The target is the response regulator protein TmoT from Pseudomonas.

Target sequence: MFNSAIISVVDDDELILISLDSLLRSYGYTVNTYNSAYAFLESSGPEQTDCLISDIQMPGMCGVQMYEALAARNAHIPTLFITGMPGLPPQFSPRVRKPEGYFSKPFNTDALLACIERALKRRA

Starting minibinder sequence: MIRYIFDSDLRIEFDPDKDQVYYYLTDDDGDSRAVFVMSFANYAAHRDFIIDAFRRLARARRRA

The predicted pose of the binder on its target:
Amino acid sequence: MFNSAIISVVDDDELILISLDSLLRSYGYTVNTYNSAYAFLESSGPEQTDCLISDIQMPGMCGVQMYEALAARNAHIPTLFITGMPGLPPQFSPRVRKPEGYFSKPFNTDALLACIERALKRRA
Amino acid sequence: MIRYIFDSDLRIEFDPDKDQVYYYLTDDDGDSRAVFVMSFANYAAHRDFIIDAFRRLARARRRA
Repeated sequence: MFNSAIISVVDDDELILISLDSLLRSYGYTVNTYNSAYAFLESSGPEQTDCLISDIQMPGMCGVQMYEALAARNAHIPTLFITGMPGLPPQFSPRVRKPEGYFSKPFNTDALLACIERALKRRA
Repeated sequence: MIRYIFDSDLRIEFDPDKDQVYYYLTDDDGDSRAVFVMSFANYAAHRDFIIDAFRRLARARRRA
């Protein structure tokens, strides 16, 4: 019901950024997109973001490294990961919080949106 | 499976047996990739917003 939440999307693939931007805005969310982990970490995004959606495999800093960097600076953000790789999810340090979800591409938008709503509810 | 082609960069495929709608985008190399799968209900609710965004992307890429 409350749709002023800020969703940040981090992926080096512009098609994914545009797709998620369009989808999430159609549900009433405010969406910010970033084409790299560094772009997100260097912005005001970590302080403003209510839910983060990140690709895992990105040039430079990958999504797992970004997630751990956020935890190291106490910027805990409910996070969903997306990936194009078949196989098991990546392992995270036991010191970091478990992500809210893990989705393969092409991603099921019904499940993705439900996961976002759960993540936002937990923050509230 | 029923296919509709809206333009050279966007293809939408309908699978009524599975209640799934797939959005395929064509990249700069000409390869088609599925980006979304959603229910028919979600497709109907959000189709115009998503198609308009893809058309804007396709136009911007052609100008570059």

All structures and binding effects described here are computational predictions, not measurements.

The first trial combines I50L and L57F, after which the complex shows improved predicted binding. The starting design has no reliably modelled position on the target. In the variant, the binder's helix lies against a target helix, with Leu50 resting on the target's Ser22 and Leu23, and Phe57 on its Glu14, Leu15 and Ile18. These nonpolar contacts plausibly anchor the helix, although neither edit can be credited alone. Both are carried forward in the incumbent, the best design so far.

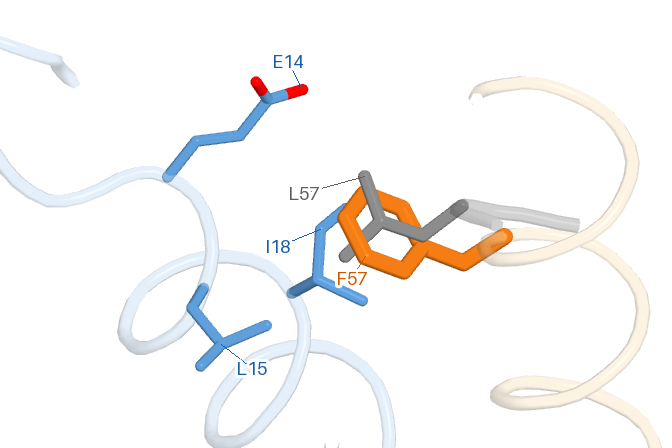
L57F beside the target's Glu14, Leu15 and Ile18, with the old side chain in gray, the new one in orange and target residues in blue. Throughout, dashed lines are the polar contacts of just the one model drawn; the text follows the consensus of the predictions, so the two can differ.

The next trial, A34S, is predicted to weaken binding. Position 34 lies on the binder's fourth strand, and both alanine and serine touch the target's Pro106. The proline ring offers a hydroxyl no hydrogen-bonding partner, which may explain the cost. The binder's Phe36 also loses contact with the target's Leu20, and Ala34 is retained.

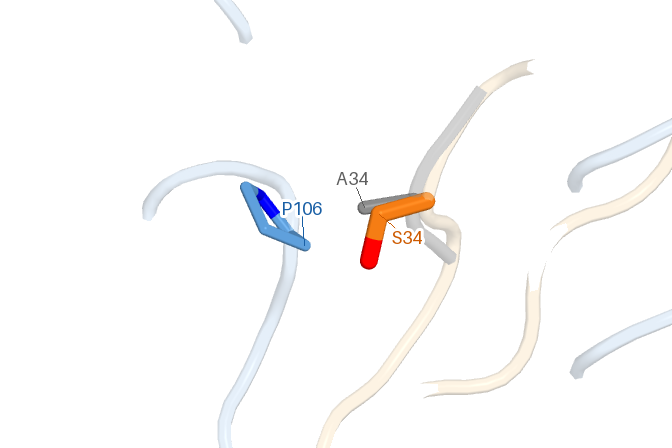
A34S next to the target's Pro106.

In the model, A58L appears to improve binding. Neither alanine nor leucine at this position in the binder's helix touches the target consistently, so the contacts do not explain the gain. Leucine might stabilize the binder's own fold, but that is conjecture. The edit joins the incumbent.

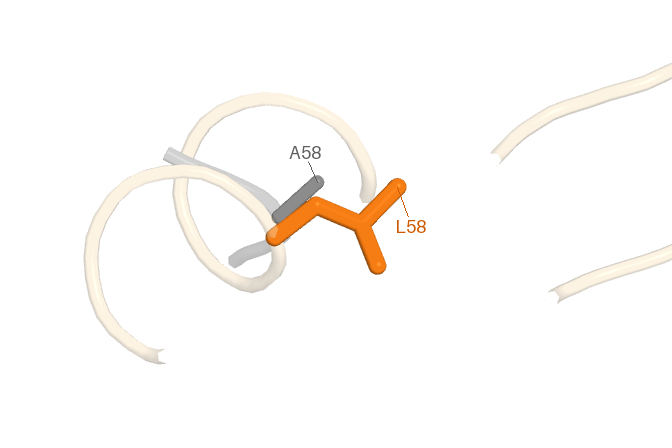
A58L, with no target residue near enough to be drawn.

Predicted affinity following A53F turns out much lower. The binder's helical Ala53 only grazes the target's Ser22, whereas phenylalanine reaches Ile18, Ser22 and Arg25. The binder's strands shift too: Val35 leaves the target's Leu15, Val37 trades Asn108 for Pro106, Asp27 meets Leu15, and Asp28 approaches the similarly charged Glu14. The ring may be too bulky for the space between the helices, adding contact at the expense of overall fit. Ala53 stays.

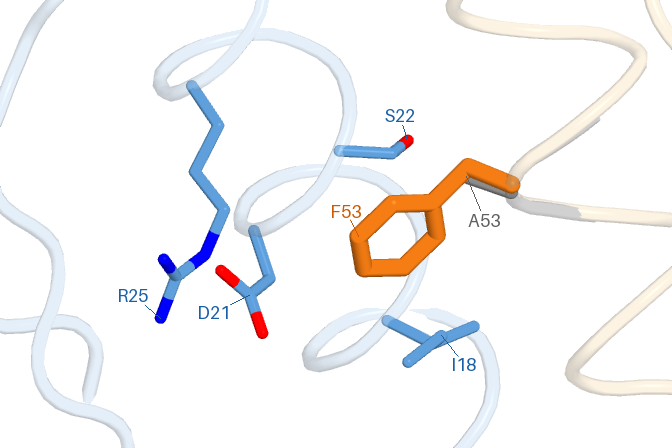
A53F among the target's Ile18, Asp21, Ser22 and Arg25.

The variant carrying A34F and M38N, modelled with the target, is seemingly a far weaker binder. On the fourth strand, Phe34 still touches the target's Pro106, but Asn38 only brushes Thr109 and Asp110, whereas methionine lay against Thr109. The binder's Val35 loses its contact with the target's Leu15 and its backbone hydrogen bond to Phe107, and Phe36 leaves Leu20. Either crowding at 34 or the loss of nonpolar surface at 38 could be responsible, and neither edit is kept.

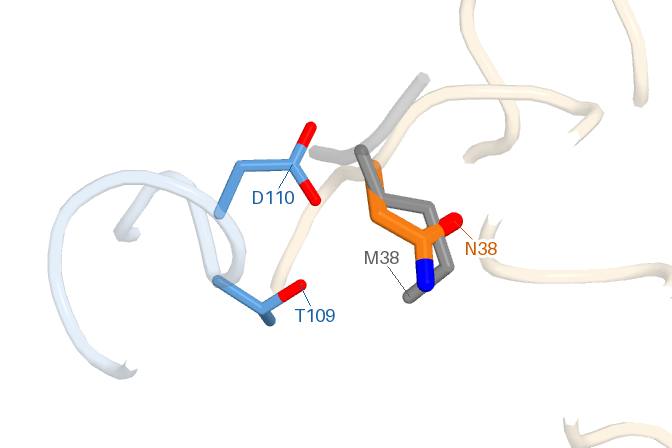
M38N beside the target's Thr109 and Asp110.

Following R61Y, the binder is expected to bind much less tightly. Arg61, near the end of its helix, has only glancing contact with the target's Leu15, yet the tyrosine variant cannot be placed reliably on the target. So marginal a contact hardly accounts for the loss, though arginine's charge or flexibility may matter. The edit is discarded.

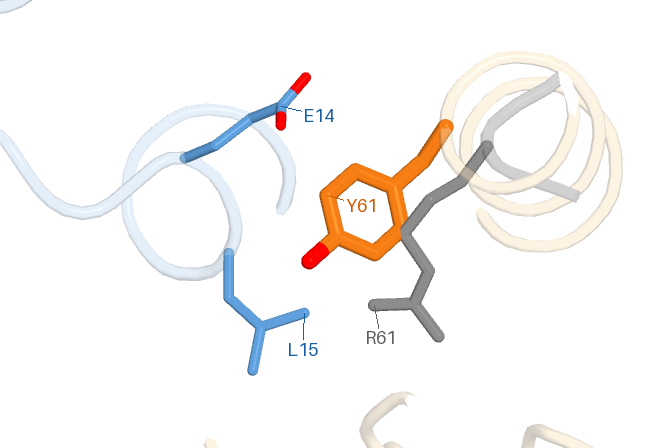
R61Y near the target's Glu14 and Leu15, with the variant superimposed on the earlier design's pose.

With V37T, the complex shows improved predicted binding. The backbone at this position on the binder's fourth strand hydrogen-bonds to the backbone of the target's Phe107 and Thr109, as in a β-sheet. Threonine preserves that pairing, gives up valine's contact with Asn108, and adds a backbone hydrogen bond to Thr109. It shares valine's strand-favoring branched shape while being more polar, which may suit this loop.

Elsewhere, the binder's Phe54 gains the target's Ile18, Asp27 meets Leu15, and Asp28 nears Glu14. The binder's Val35 loses Leu15 and its backbone bond to Phe107, and Phe36 loses Leu20, so the benefit may reflect a broader resettling. V37T enters the incumbent.

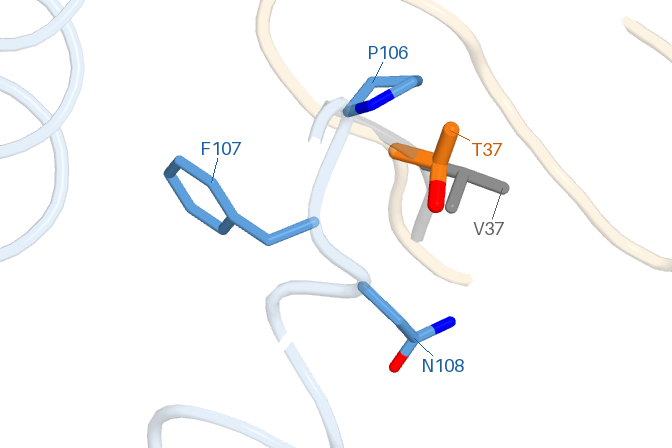
V37T alongside the target's Pro106, Phe107 and Asn108.

The V35T edit is predicted to leave binding about as it is. Valine on the binder's fourth strand rests on the target's Ser19. Threonine instead hydrogen-bonds to that serine, touches Leu15 and Ile16, and restores the backbone bond to Phe107. The binder's Asn42 also gains a hydrogen bond to the target's Tyr27, but Ala34 leaves Pro106 and Phe36 leaves Thr109. Gains and losses seem to cancel, and Val35 remains.

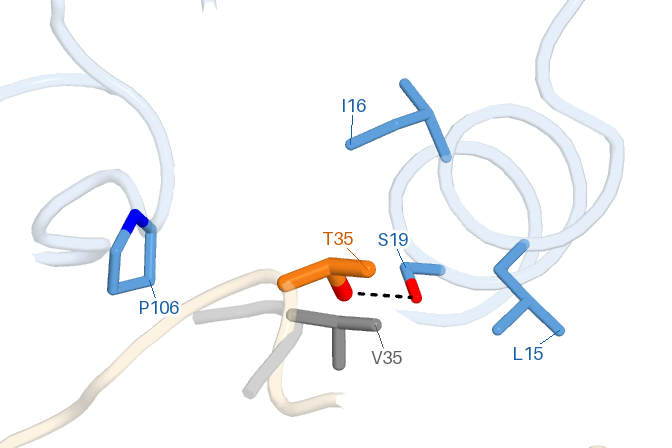
V35T with the target's Leu15, Ile16, Ser19 and Pro106.

Together, A34L and F54L appear to impair modelled binding severely. Leu34 keeps the contact with the target's Pro106, while in the binder's helix Leu54 touches the target's Ile18 and Ser22 in place of phenylalanine's Ile18 and Ser19. The binder's Val35 also leaves Ser19, Phe36 leaves Thr109, and His46 loses its hydrogen bond to Ser26. New hydrogen bonds from the binder's Val35, Thr37 and Asn42 evidently do not compensate. The trial cannot separate the two edits, and both are dropped.

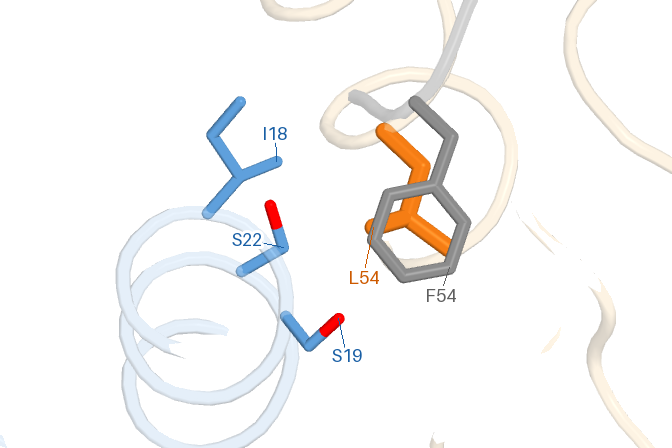
F54L against the target's Ile18, Ser19 and Ser22.

Computed affinity following F54Y and F57I turns out far lower. Tyr54 makes no lasting contact with the target, whereas phenylalanine covered Ile18 and Ser19. Ile57 keeps the target's Leu15 and Ile18 but no longer reaches Glu14. The binder's Asp27 and Arg33 also lose Leu15, although Val35 moves onto it and Arg56 meets Ile18. The added hydroxyl may fit poorly at 54, and isoleucine is smaller and less suited to a helix, so either edit could contribute. Both phenylalanines stay.

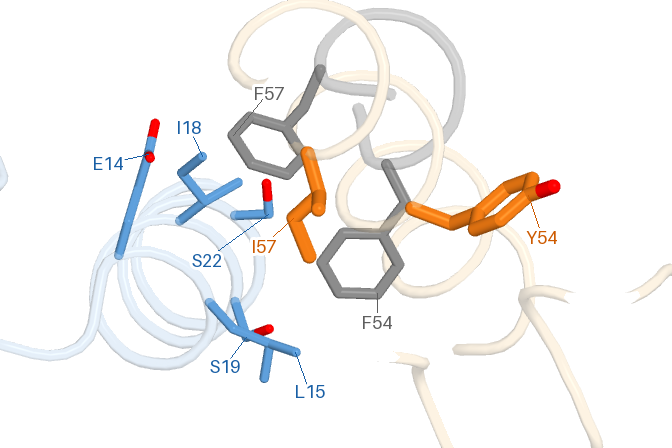
F57I and F54Y facing the target's Glu14, Leu15, Ile18, Ser19 and Ser22.

The V35L variant, modelled in complex with the target, is seemingly little different as a binder. Leucine keeps the contact with the target's Ser19, extends to Leu15 and recovers the backbone bond to Phe107, while the binder's Asp27 loses Leu15 and Phe36 loses Thr109. As with threonine, contacts are exchanged without net benefit, suggesting a tolerant position. The incumbent is unchanged.

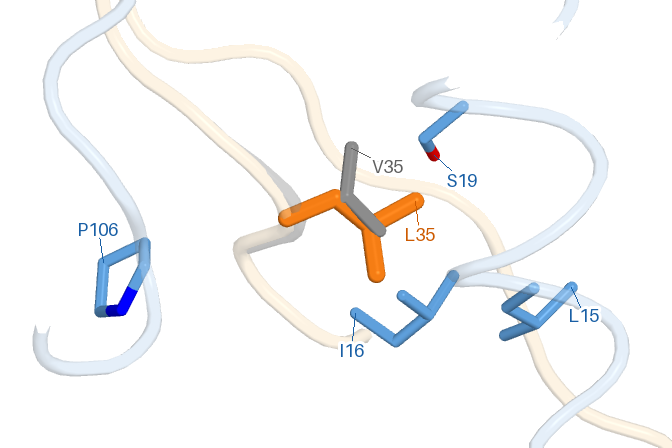
V35L with the target's Leu15, Ile16, Ser19 and Pro106.

When R61Y is tried again, now alongside Thr37, the binder is expected to bind far less tightly. This time the complex can be placed, but tyrosine makes no consistent target contact where arginine grazed Leu15. The binder's Asp28 moves away from the target's Glu14, which should ease repulsion, so the contacts again leave the loss unexplained. Arg61 is retained.

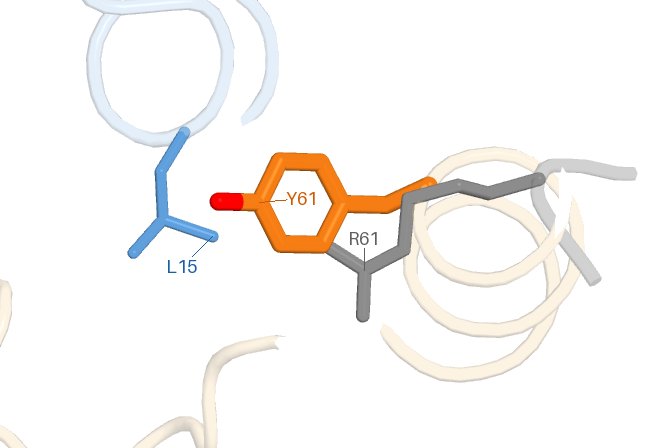
R61Y near the target's Leu15.

Following V35L and F54L, the complex shows greatly impaired predicted binding. Leu35 touches the target's Leu15 and Ile16 and bonds through its backbone to Phe107, while Leu54 again exchanges Ser19 for Ser22. Neither now covers Ser19. The binder's Arg33 loses the target's Leu15 and Phe36 loses Thr109, despite new contacts from the binder's Thr37, Asn42 and Ala53. Because V35L alone is roughly neutral, F54L is the likelier cause, perhaps because leucine cannot fill the space of the ring. Neither edit is kept.

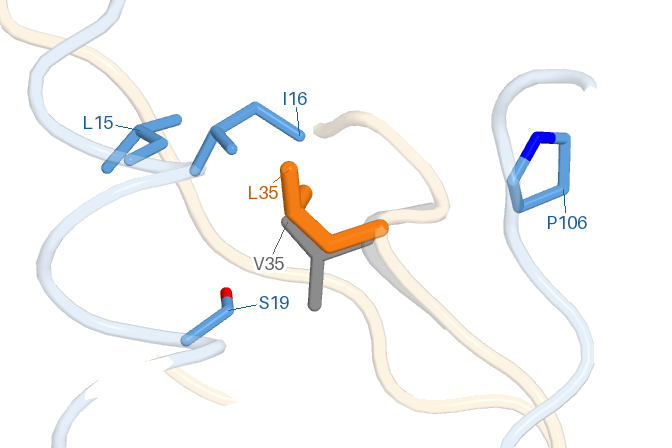
V35L amid the target's Leu15, Ile16, Ser19 and Pro106.

The predicted effect of K18T is to leave binding essentially as it is. Position 18 lies in a binder loop, where neither residue engages the target persistently. The binder's Ser39 loses its backbone hydrogen bond to the target's Asp110, at no evident cost. Lys18 stays.

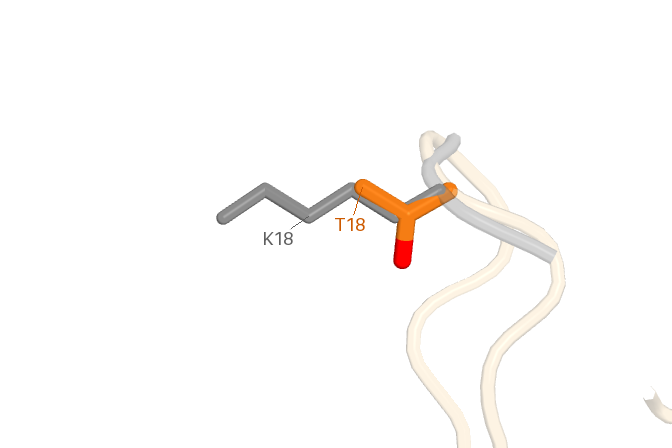
K18T, with no target residue within drawing range.

S39G appears to impair binding in the model. In the loop after the binder's fourth strand, Ser39 hydrogen-bonds to the target's Asp110 through both backbone and side chain, and glycine keeps only the backbone bond. Losing a hydroxyl that suits the carboxylate, along with added loop flexibility, probably outweighs a new bond from the binder's Asn42 to the target's Tyr27. Serine is retained.

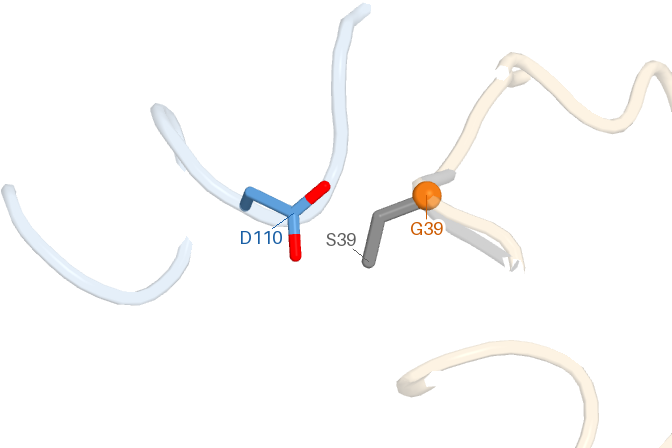
S39G beside the target's Asp110.

Predicted affinity after F36Q turns out much lower. From the binder's fourth strand, Phe36 bridges the target's helix, at Ser19 and Leu23, and its loop region, at Phe107 and Thr109. Glutamine keeps only the latter side, and the binder's Asp27 loses the target's Leu15. A flexible polar chain seems a poor substitute for a ring lodged between leucine and phenylalanine, and the edit is rejected.

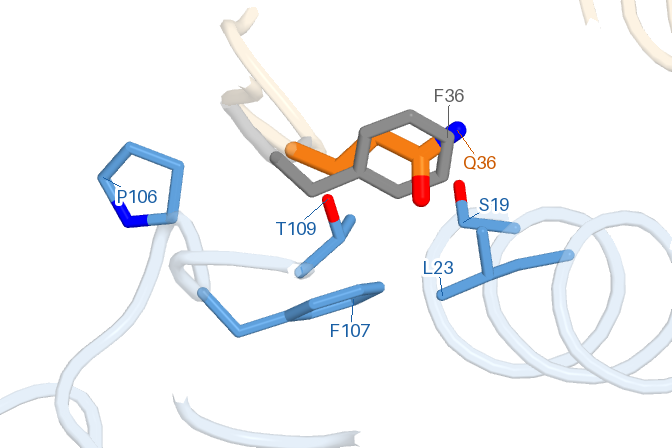
F36Q among the target's Ser19, Leu23, Pro106, Phe107 and Thr109.

The variant combining V35L and R61Y is, as modelled, a far weaker binder. The incumbent's Val35 rests on the target's Ser19 and its Arg61 skims Leu15, but the variant has no dependable binding arrangement to compare. The separate trials of these edits point to R61Y as the cause. Both are set aside.

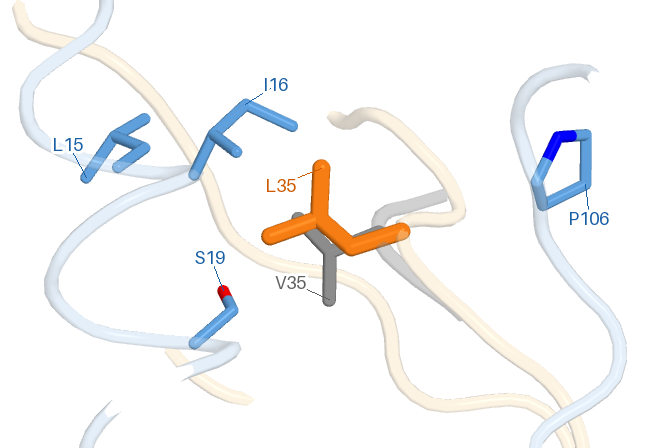
V35L shown with the target's Leu15, Ile16, Ser19 and Pro106.

Following L25W and F57M, the binder is expected to hold the target much less tightly. Leu25, on its third strand, and Phe57, on its helix, both meet the target's Leu15, with Phe57 also covering Glu14 and Ile18. With the edits, the complex can no longer be modelled with confidence. Tryptophan may crowd this patch, or methionine may lack the ring's broad, rigid surface. The causes cannot be separated, and the incumbent stands.

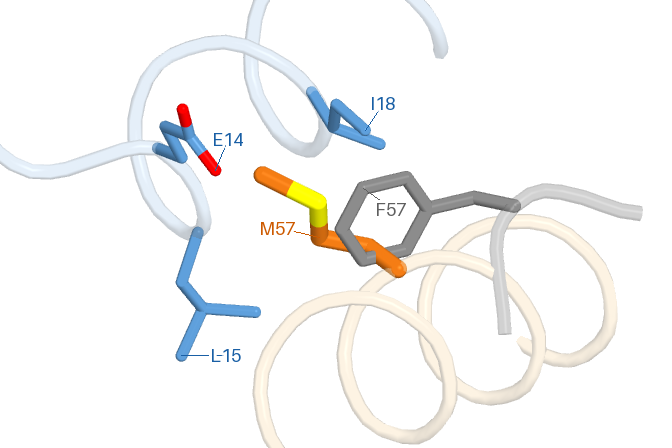
F57M by the target's Glu14, Leu15 and Ile18.

With F36T, the complex shows sharply impaired predicted binding. Threonine touches the target's Phe107 and hydrogen-bonds to its backbone and to Thr109, but, like glutamine, it loses Ser19 and Leu23. The binder's Thr37 gains the target's Pro106 and Asn42 bonds to Tyr27. Added hydrogen bonds apparently cannot replace the ring's reach to the target helix, so Phe36 remains.

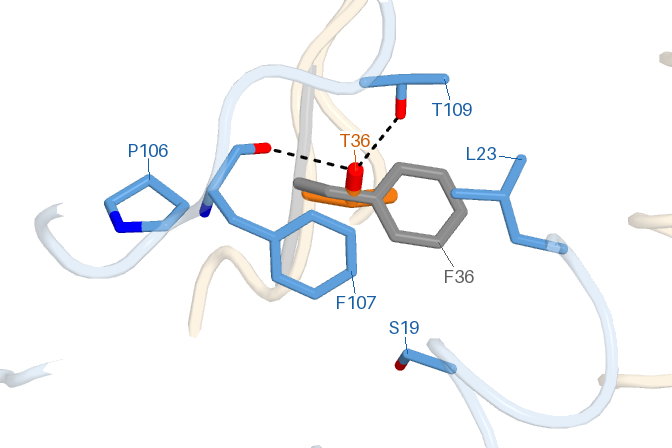
F36T among the target's Ser19, Leu23, Pro106, Phe107 and Thr109.

The best design overall carries V37T, I50L, L57F and A58L. It is predicted to bind far better than the starting design, with a confidently modelled interface.

Final minibinder sequence: MIRYIFDSDLRIEFDPDKDQVYYYLTDDDGDSRAVFTMSFANYAAHRDFLIDAFRRFLRARRRA

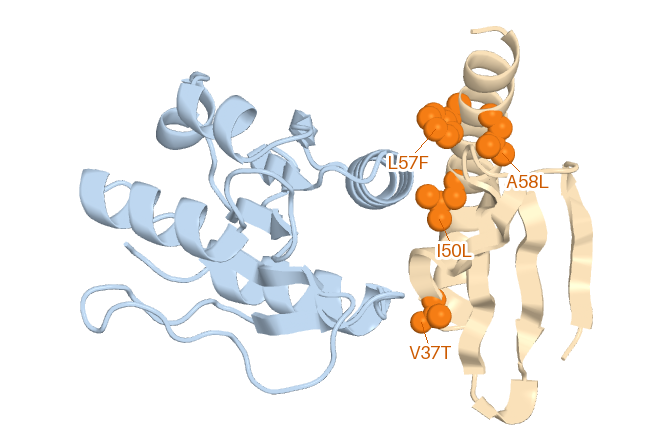
The final complex, with the target in pale blue, the binder in pale orange and side chains that differ from the start as orange spheres.

Against TmoT, the predictions favor a binder that pairs a strand with the target's Phe107 to Thr109 segment while laying a helix along its Glu14 to Tyr27 surface. On the strand, they favor phenylalanine at 36 to bridge the target's Leu23 and Phe107, and threonine over valine at 37, where the backbones pair. Serine at 39 suits the target's Asp110. Alanine at 34, against the target's Pro106, and methionine at 38, against Thr109, are the best-supported choices, although only A34S isolates either position. Position 35 accepts valine, threonine or leucine.

On the helix, the predictions favor leucine at 50 and phenylalanines at 54 and 57, covering the target's Leu15, Ile18, Ser19, Ser22 and Leu23, though this evidence comes from paired edits. They also prefer alanine to phenylalanine at 53 and, for reasons the contacts do not reveal, leucine at 58 and arginine at 61. The binder's Arg33 forms a salt bridge with the target's Asp13, and its His46 and Phe49 meet the target around Ser26, but these positions are untested.

The changes the predictions disfavor are polar replacements at 34 and 36, glycine at 39, a bulky ring at 53, tyrosine at 61 and, probably, loss of the ring at 54. Extra contacts or hydrogen bonds seem to be worth little here if they displace the nonpolar side chains that seat the binder against the target's helix.